User: The site on this bacterial acyl carrier protein includes the serine that normally bears the phosphopantetheine arm. How does a nanobody meet it?

Target: MSEAAVSTLIPDIKEILAQHGRFPVENLSGADDLYNAGLTSLATVAVMLALEDKFNVEFPDTMIGRRTFRSMESIAEAITQLAA

Starting nanobody: QVQLVESGGGLVQAGGSLRLSCAASGSKVRIDIFGWYRQAPGKQRELVAAIDSDGDTLYADSVKGRFTISRGNAKNTVYLQMNSLSVEDTAVYYCAALGLYDEDDDGYDFPYIYWGQGTQVTVSS

Predicted complex (target, then binder):
Amino acid sequence: MSEAAVSTLIPDIKEILAQHGRFPVENLSGADDLYNAGLTSLATVAVMLALEDKFNVEFPDTMIGRRTFRSMESIAEAITQLAA
Amino acid sequence: QVQLVESGGGLVQAGGSLRLSCAASGSKVRIDIFGWYRQAPGKQRELVAAIDSDGDTLYADSVKGRFTISRGNAKNTVYLQMNSLSVEDTAVYYCAALGLYDEDDDGYDFPYIYWGQGTQVTVSS
């Protein structure tokens, strides 16, 4: 159930990371650490804004951090929680 | 805790320039990213520009080529140089500090964002 919801979001999240993250994402899995793969703090802000626009959500201050943006799965979980 | 103090807002004629400043003070929290956001009446707050500790910058498309964000050498100070202003730039401008890292906790996952009080920028035609 949660894995199915997460996997549904991954293609969109991956596209946003490719467009705004400024690092290669093609070979990453949903659990791979994005910061180890090259996501920067500045690119995190760009990605966050694109995600808010795409999914019509607003990340609360408590979610704006590396834990939320560590992987495509953690991003998907956060978006699922905000859309519920 | 981090305190952000903006200055430099005011009234300016279209085509003119204005320079905003933001000074960060407070505890031992290291700030990775300074940002300028703006909010016009009836609109959502939008990112205008951001700068990281390496000097890399991010700009909204609406301000590229007209606005320049920069970071001061001596202190946690950030500037926004705004050129070729138009009435569409009228908004409250907020300085923001994003720390994706808190040295006191030795963690990289501590979420925090700090906002200034805002400074009004009004562009008259």

Expert: Every structure and binding effect here is computed, not measured. Numbering runs sequentially along each chain, without an antibody scheme. The binder's Ile33 in CDR1 rests against that serine, target Ser41, and neighbouring Leu42. In CDR2, Asp52 and Leu58 also meet Leu42, while framework Leu47 covers target Leu49. In CDR3, Asp109 and Ile113 touch target Arg67 and Asp61, respectively.

User: With that as the baseline, is the binder weaker or stronger with A50M+Y108D+I113N? Ala50 in CDR2 grazes target Leu42, Tyr108 in CDR3 has no steady partner, and Ile113 touches target Asp61.

Expert: Weaker, by prediction. No reliable pose emerges, so contacts cannot explain why.

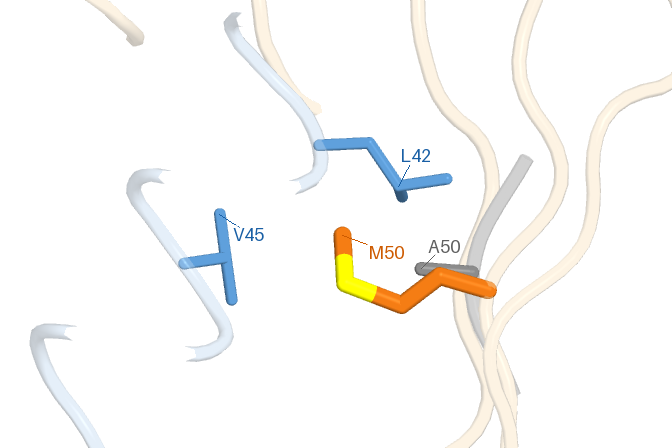
A50M beside Leu42 and Val45, with the old side chain gray, the new one orange and target residues blue. Dashes in these pictures mark polar contacts in a single prediction; the text follows the consensus of the predictions, so the two can differ.

User: Evaluate G99L+I113R in CDR3. Gly99 has no stable contact, and Ile113 lies against target Asp61.

Expert: Predicted affinity increases, making this the baseline. Arg113 forms a salt bridge with target Asp61, hydrogen-bonds to Phe59's backbone and touches Ile64. The pose shifts, bringing binder Leu100 and Tyr112 into contact, while Leu99 stays unengaged. Charge pairing probably helps, though neither swap is isolated.

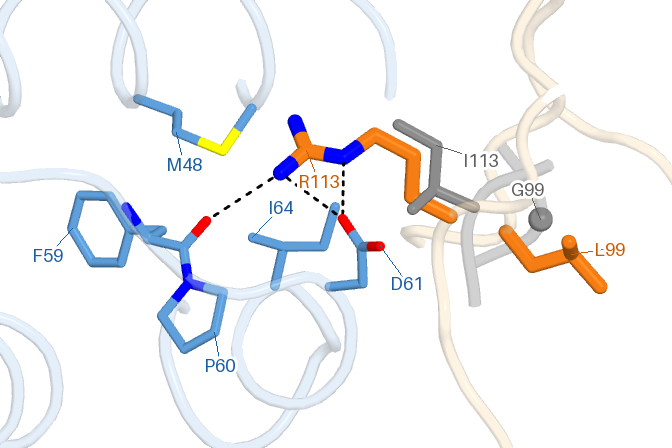
I113R and G99L with target Met48, Phe59, Pro60, Asp61 and Ile64.

User: Does D32F+L58V+L98F+E103Q tend to improve or spoil binding? Leu58 covers target Leu42, Val45 and Ala46. Asp32 brushes target Ser41, Leu98 brushes target Val45 and Ile64, and Glu103 holds nothing steadily.

Expert: It is predicted to spoil it badly, leaving no trustworthy pose. Two new rings may crowd the interface, or valine may have too little reach.

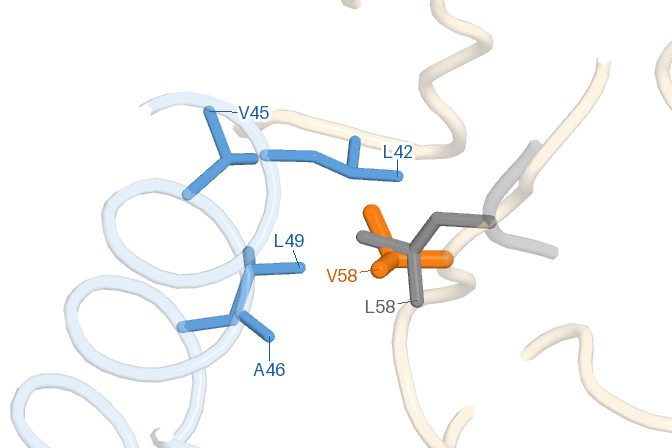
L58V with target Leu42, Val45, Ala46 and Leu49.

User: Weaker or stronger with L58I+Y101Q+D105E? Leu58 covers that same hydrophobic patch, while in CDR3 Tyr101 skims target Arg66 and Asp105 has no regular partner.

Expert: Far weaker in the prediction, with no dependable pose. The patch may dislike branching near the backbone, but both Leu58 swaps come with others.

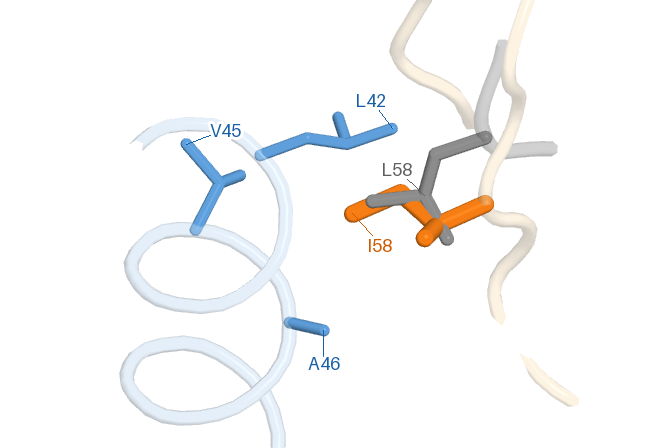
L58I with target Leu42, Val45 and Ala46.

User: What does R30P+L100I+D102V do to affinity? Leu100 touches target Ile64, while Arg30 in CDR1 and Asp102 in CDR3 lack steady contacts.

Expert: Computed affinity increases greatly, and this becomes the baseline. Ile100 reaches target Ser41 and Thr44 as well as Ile64, and binder Asp32 gains a hydrogen bond to Ser41. Isoleucine plausibly fits more snugly, though Pro30 and Val102, still without partners, could help shape the loops.

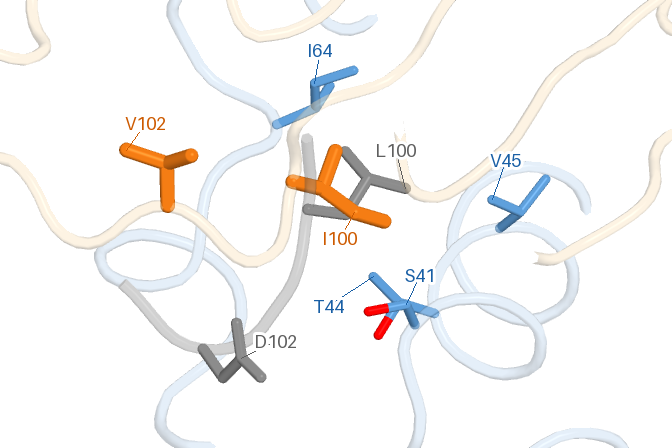
L100I and D102V with target Ser41, Thr44, Val45 and Ile64.

User: Does D56N+E103D improve or spoil binding? Asp56 in CDR2 grazes target Leu42, and Glu103 now forms salt bridges with target Arg66 and Arg70.

Expert: It is expected to spoil it. Asn56 still grazes, but Asp103 loses both bridges, perhaps because it is shorter. Binder Asp104 gains a hydrogen bond to target Arg67's backbone, apparently too little to compensate.

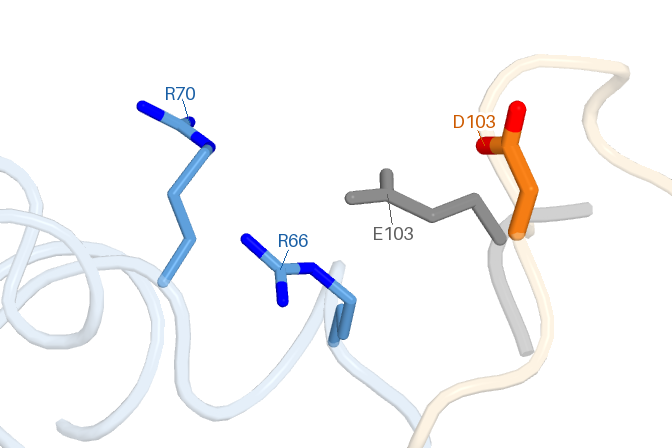
E103D with target Arg66 and Arg70.

User: Weaker or stronger with T57I+E103D+D104A? Glu103 holds those bridges, while Thr57 skims target Leu42 and Asp104 skims target Arg67.

Expert: Weaker, as modelled. Ile57 stays marginal, Ala104 meets Arg67, and binder Ile100 and Tyr101 gain hydrogen bonds. Those gains may be outweighed by losing the bridges, Asp32's hydrogen bond and Leu58's contact with target Val45.

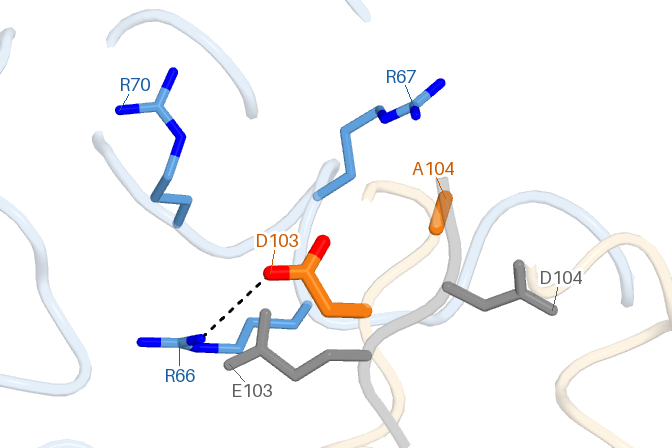
E103D and D104A with target Arg66, Arg67 and Arg70.

User: Evaluate E103R+G107S, which replaces the bridging glutamate and a CDR3 glycine lightly touching target Thr62 and Arg67.

Expert: Predicted affinity decreases. Arg103 only brushes target Arg66, Ser107 has no lasting contact, and Ile100 leaves target Thr44. A positive charge probably sits poorly beside the target's arginines.

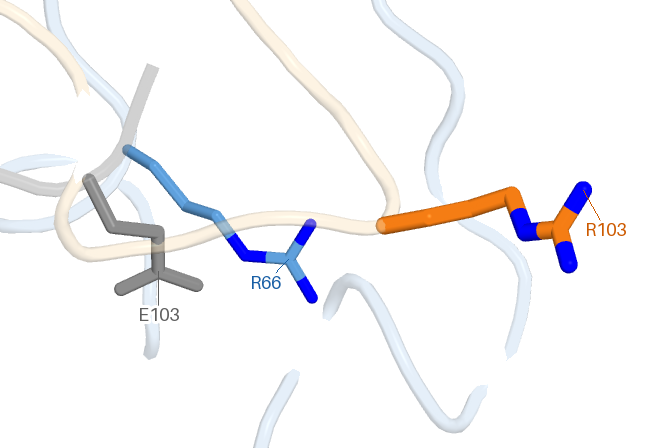
E103R with target Arg66, the old binder laid onto the new pose.

User: Does G107D+Y112L help or harm binding? Gly107 is peripheral, whereas Tyr112 bonds backbone to backbone with target Asp61 and lies against Thr62, Ile64 and Gly65.

Expert: It seems to do neither in the prediction, so the baseline stays. Asp107 is unengaged, Leu112 keeps the backbone bond and Ile64 contact, and binder Ile100 and Arg113 add backbone bonds. The ring appears dispensable.

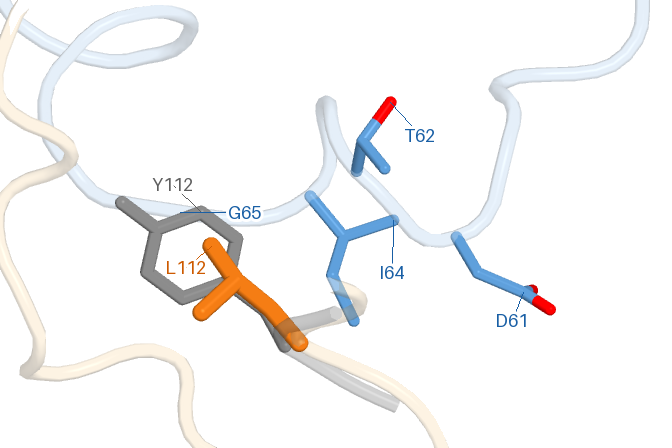
Y112L with target Asp61, Thr62, Ile64 and Gly65.

User: Weaker or stronger with E103K+G107A+Y112V? This step replaces the bridging glutamate, the peripheral glycine and that backbone-bonded tyrosine.

Expert: Far weaker, by prediction, with no credible pose. Lysine may repel the target's arginines and valine may fall short of its Ile64, but both ideas are conjecture.

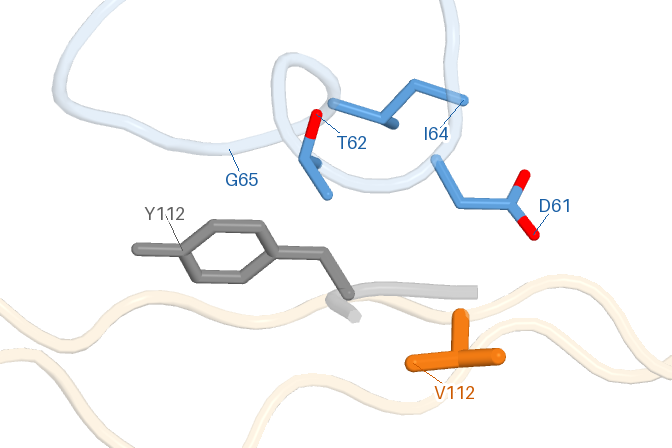
Y112V with target Asp61, Thr62, Ile64 and Gly65.

User: How does I33V+E103D+D104N+Y112L affect affinity? Ile33 touches target Ser41 and Leu42, Glu103 bridges the arginines, Asp104 skims target Arg67, and Tyr112 lies along the target's Asp61 loop.

Expert: Modelled affinity increases, and all these swaps enter the baseline. Val33 adds target Val45, Asn104 hydrogen-bonds to target Thr62's backbone, and Leu112 keeps its backbone bond. Asp103 rests against target Arg66 and Arg67, while binder Ile100 and Tyr101 reach target Tyr35. The bridges from position 103 and Asp32's hydrogen bond disappear, so a better overall fit can apparently replace them.

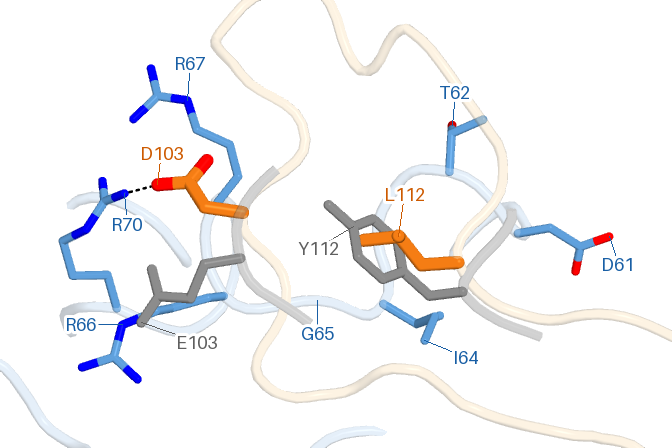
Y112L and E103D with target Asp61, Thr62, Ile64, Gly65, Arg66, Arg67 and Arg70.

User: Does D52I+Y101F+F110Y+L112T improve or spoil binding? Asp52 touches target Leu42, and Tyr101 meets target Tyr35 and bonds to Ser41's backbone. Phe110 grazes target Thr62, and Leu112 holds target Asp61 and Ile64.

Expert: It is predicted to spoil it severely. In a different pose, Ile52 touches target Leu42 and Ala46, but the other new residues hold nothing steadily. Losing Tyr101's hydroxyl and Leu112's hydrophobic bulk may unseat CDR3.

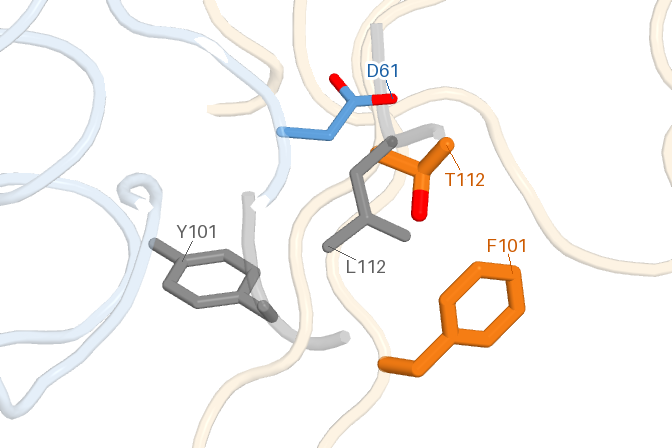
Y101F and L112T with target Asp61, the old binder laid onto the new pose.

User: Weaker or stronger with N104Q+Y108H+F110R? Asn104 bonds to target Thr62, which Phe110 brushes. Tyr108 now lies against target Thr62, Met63 and Arg67 and hydrogen-bonds to Thr68.

Expert: Weaker, as computed. Gln104 moves to target Arg67, His108 merely skims it, and Arg110 stays marginal. Binder Asp109 takes over Asp106's salt bridge, and Val102 loses a backbone bond to target Arg66. The smaller ring may support the loop less well.

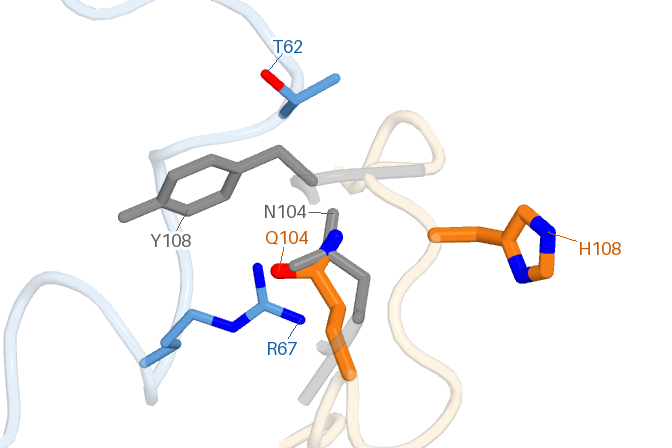
Y108H and N104Q with target Thr62 and Arg67, the old binder laid onto the new pose.

User: Evaluate V33Y+D106Q. Val33 sits against target Ser41, Leu42 and Val45, and Asp106 forms a salt bridge with target Arg67.

Expert: Predicted affinity decreases sharply, and the pose is uncertain. Tyrosine may be too bulky against that helix, and neutral glutamine cannot preserve the charge pair.

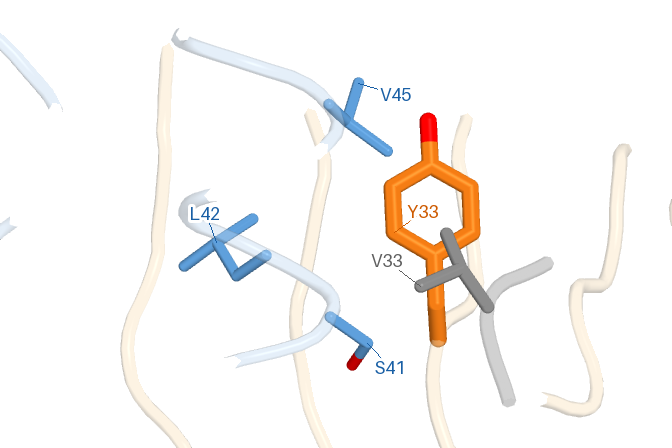
V33Y with target Ser41, Leu42 and Val45.

User: Does I100M+P111R help or harm? Ile100 nestles against target Tyr35, Ser41 and Thr44 and pairs backbones with Arg66. Pro111 grazes target Asp61 and Thr62.

Expert: It is expected to harm binding greatly. Met100 touches target Thr44 and Ile64 but loses the other contacts, Arg111 remains peripheral, and binder Val102 loses its backbone bond. Replacing branched isoleucine and rigid proline may loosen CDR3.

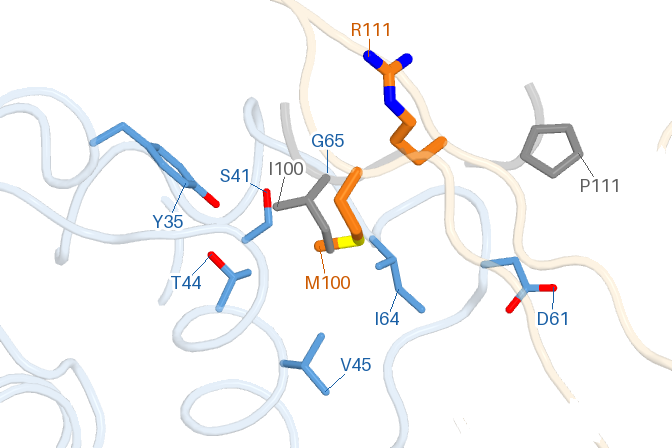
I100M and P111R with target Tyr35, Ser41, Thr44, Asp61 and Ile64.

User: Weaker or stronger with L98R+I100Y+Y101V+F110Y? Leu98 touches target Ile64, Ile100 and Tyr101 share target Tyr35 and Ser41, and Phe110 skims target Thr62.

Expert: Far weaker, as modelled. Arg98 bonds to Ile64's backbone and Tyr110 stays marginal, but Tyr100 and Val101 only graze target Arg66. Losing their grip around the serine probably costs more than the new bond returns.

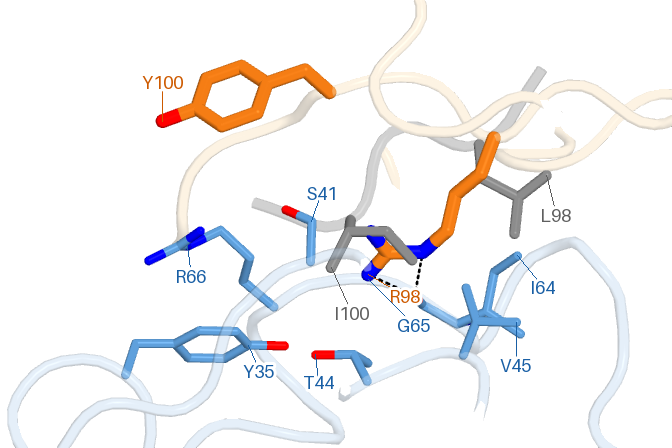
L98R and I100Y with target Tyr35, Ser41, Thr44, Ile64 and Arg66.

User: Evaluate A50Y+L58H+I100E. Ala50 brushes target Leu42, Leu58 covers target Leu42 and Ala46, and Ile100 sits beside the serine.

Expert: Computed affinity decreases steeply, with no reliable pose to inspect. Polar groups on hydrophobic surfaces, or crowding by tyrosine, could be responsible.

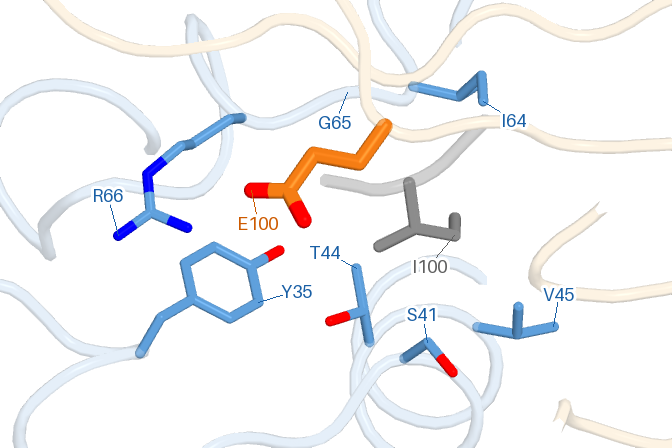
I100E with target Tyr35, Ser41, Thr44, Ile64 and Arg66, the variant laid onto the earlier design's pose.

User: Which design comes out best?

Expert: The one carrying G99L+I113R, R30P+L100I+D102V and I33V+E103D+D104N+Y112L. It is predicted to bind far better than the start, with a confidently modelled interface.

Final design: QVQLVESGGGLVQAGGSLRLSCAASGSKVPIDVFGWYRQAPGKQRELVAAIDSDGDTLYADSVKGRFTISRGNAKNTVYLQMNSLSVEDTAVYYCAALLIYVDNDDGYDFPLRYWGQGTQVTVSS

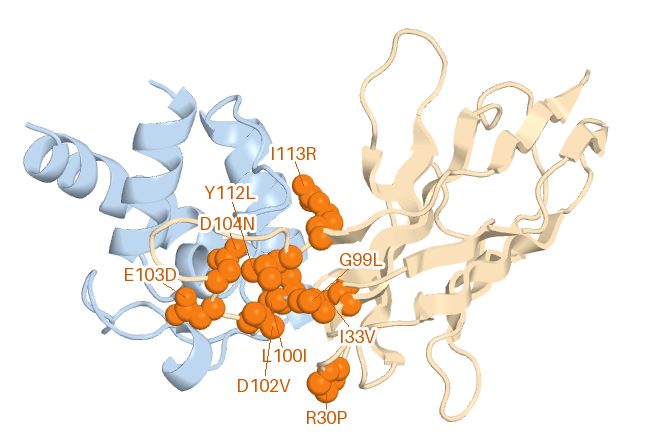
The whole final complex, with the target pale blue, the binder pale orange and side chains that differ from the start as orange spheres.

User: What does this target want from a binder?

Expert: The predictions favor aliphatic side chains along the target's Ser41 helix, namely binder Val33, Leu58 and Ile100, with Tyr101 adding a ring and a hydrogen bond. Along the target's loop, they favor binder Arg113 against Asp61, leucine or tyrosine at binder position 112, and Tyr108 beside target Thr62. Binder Ile100 and Val102 pair backbones with target Arg66, while acidic Asp103 and Asp106 face the target's arginines.

They disfavor positive charge at binder position 103, a large ring at 33, valine or threonine at 112, and the replacements tried for Leu58, Ile100 and Tyr101. Because every step combines swaps, each single-position preference remains an inference.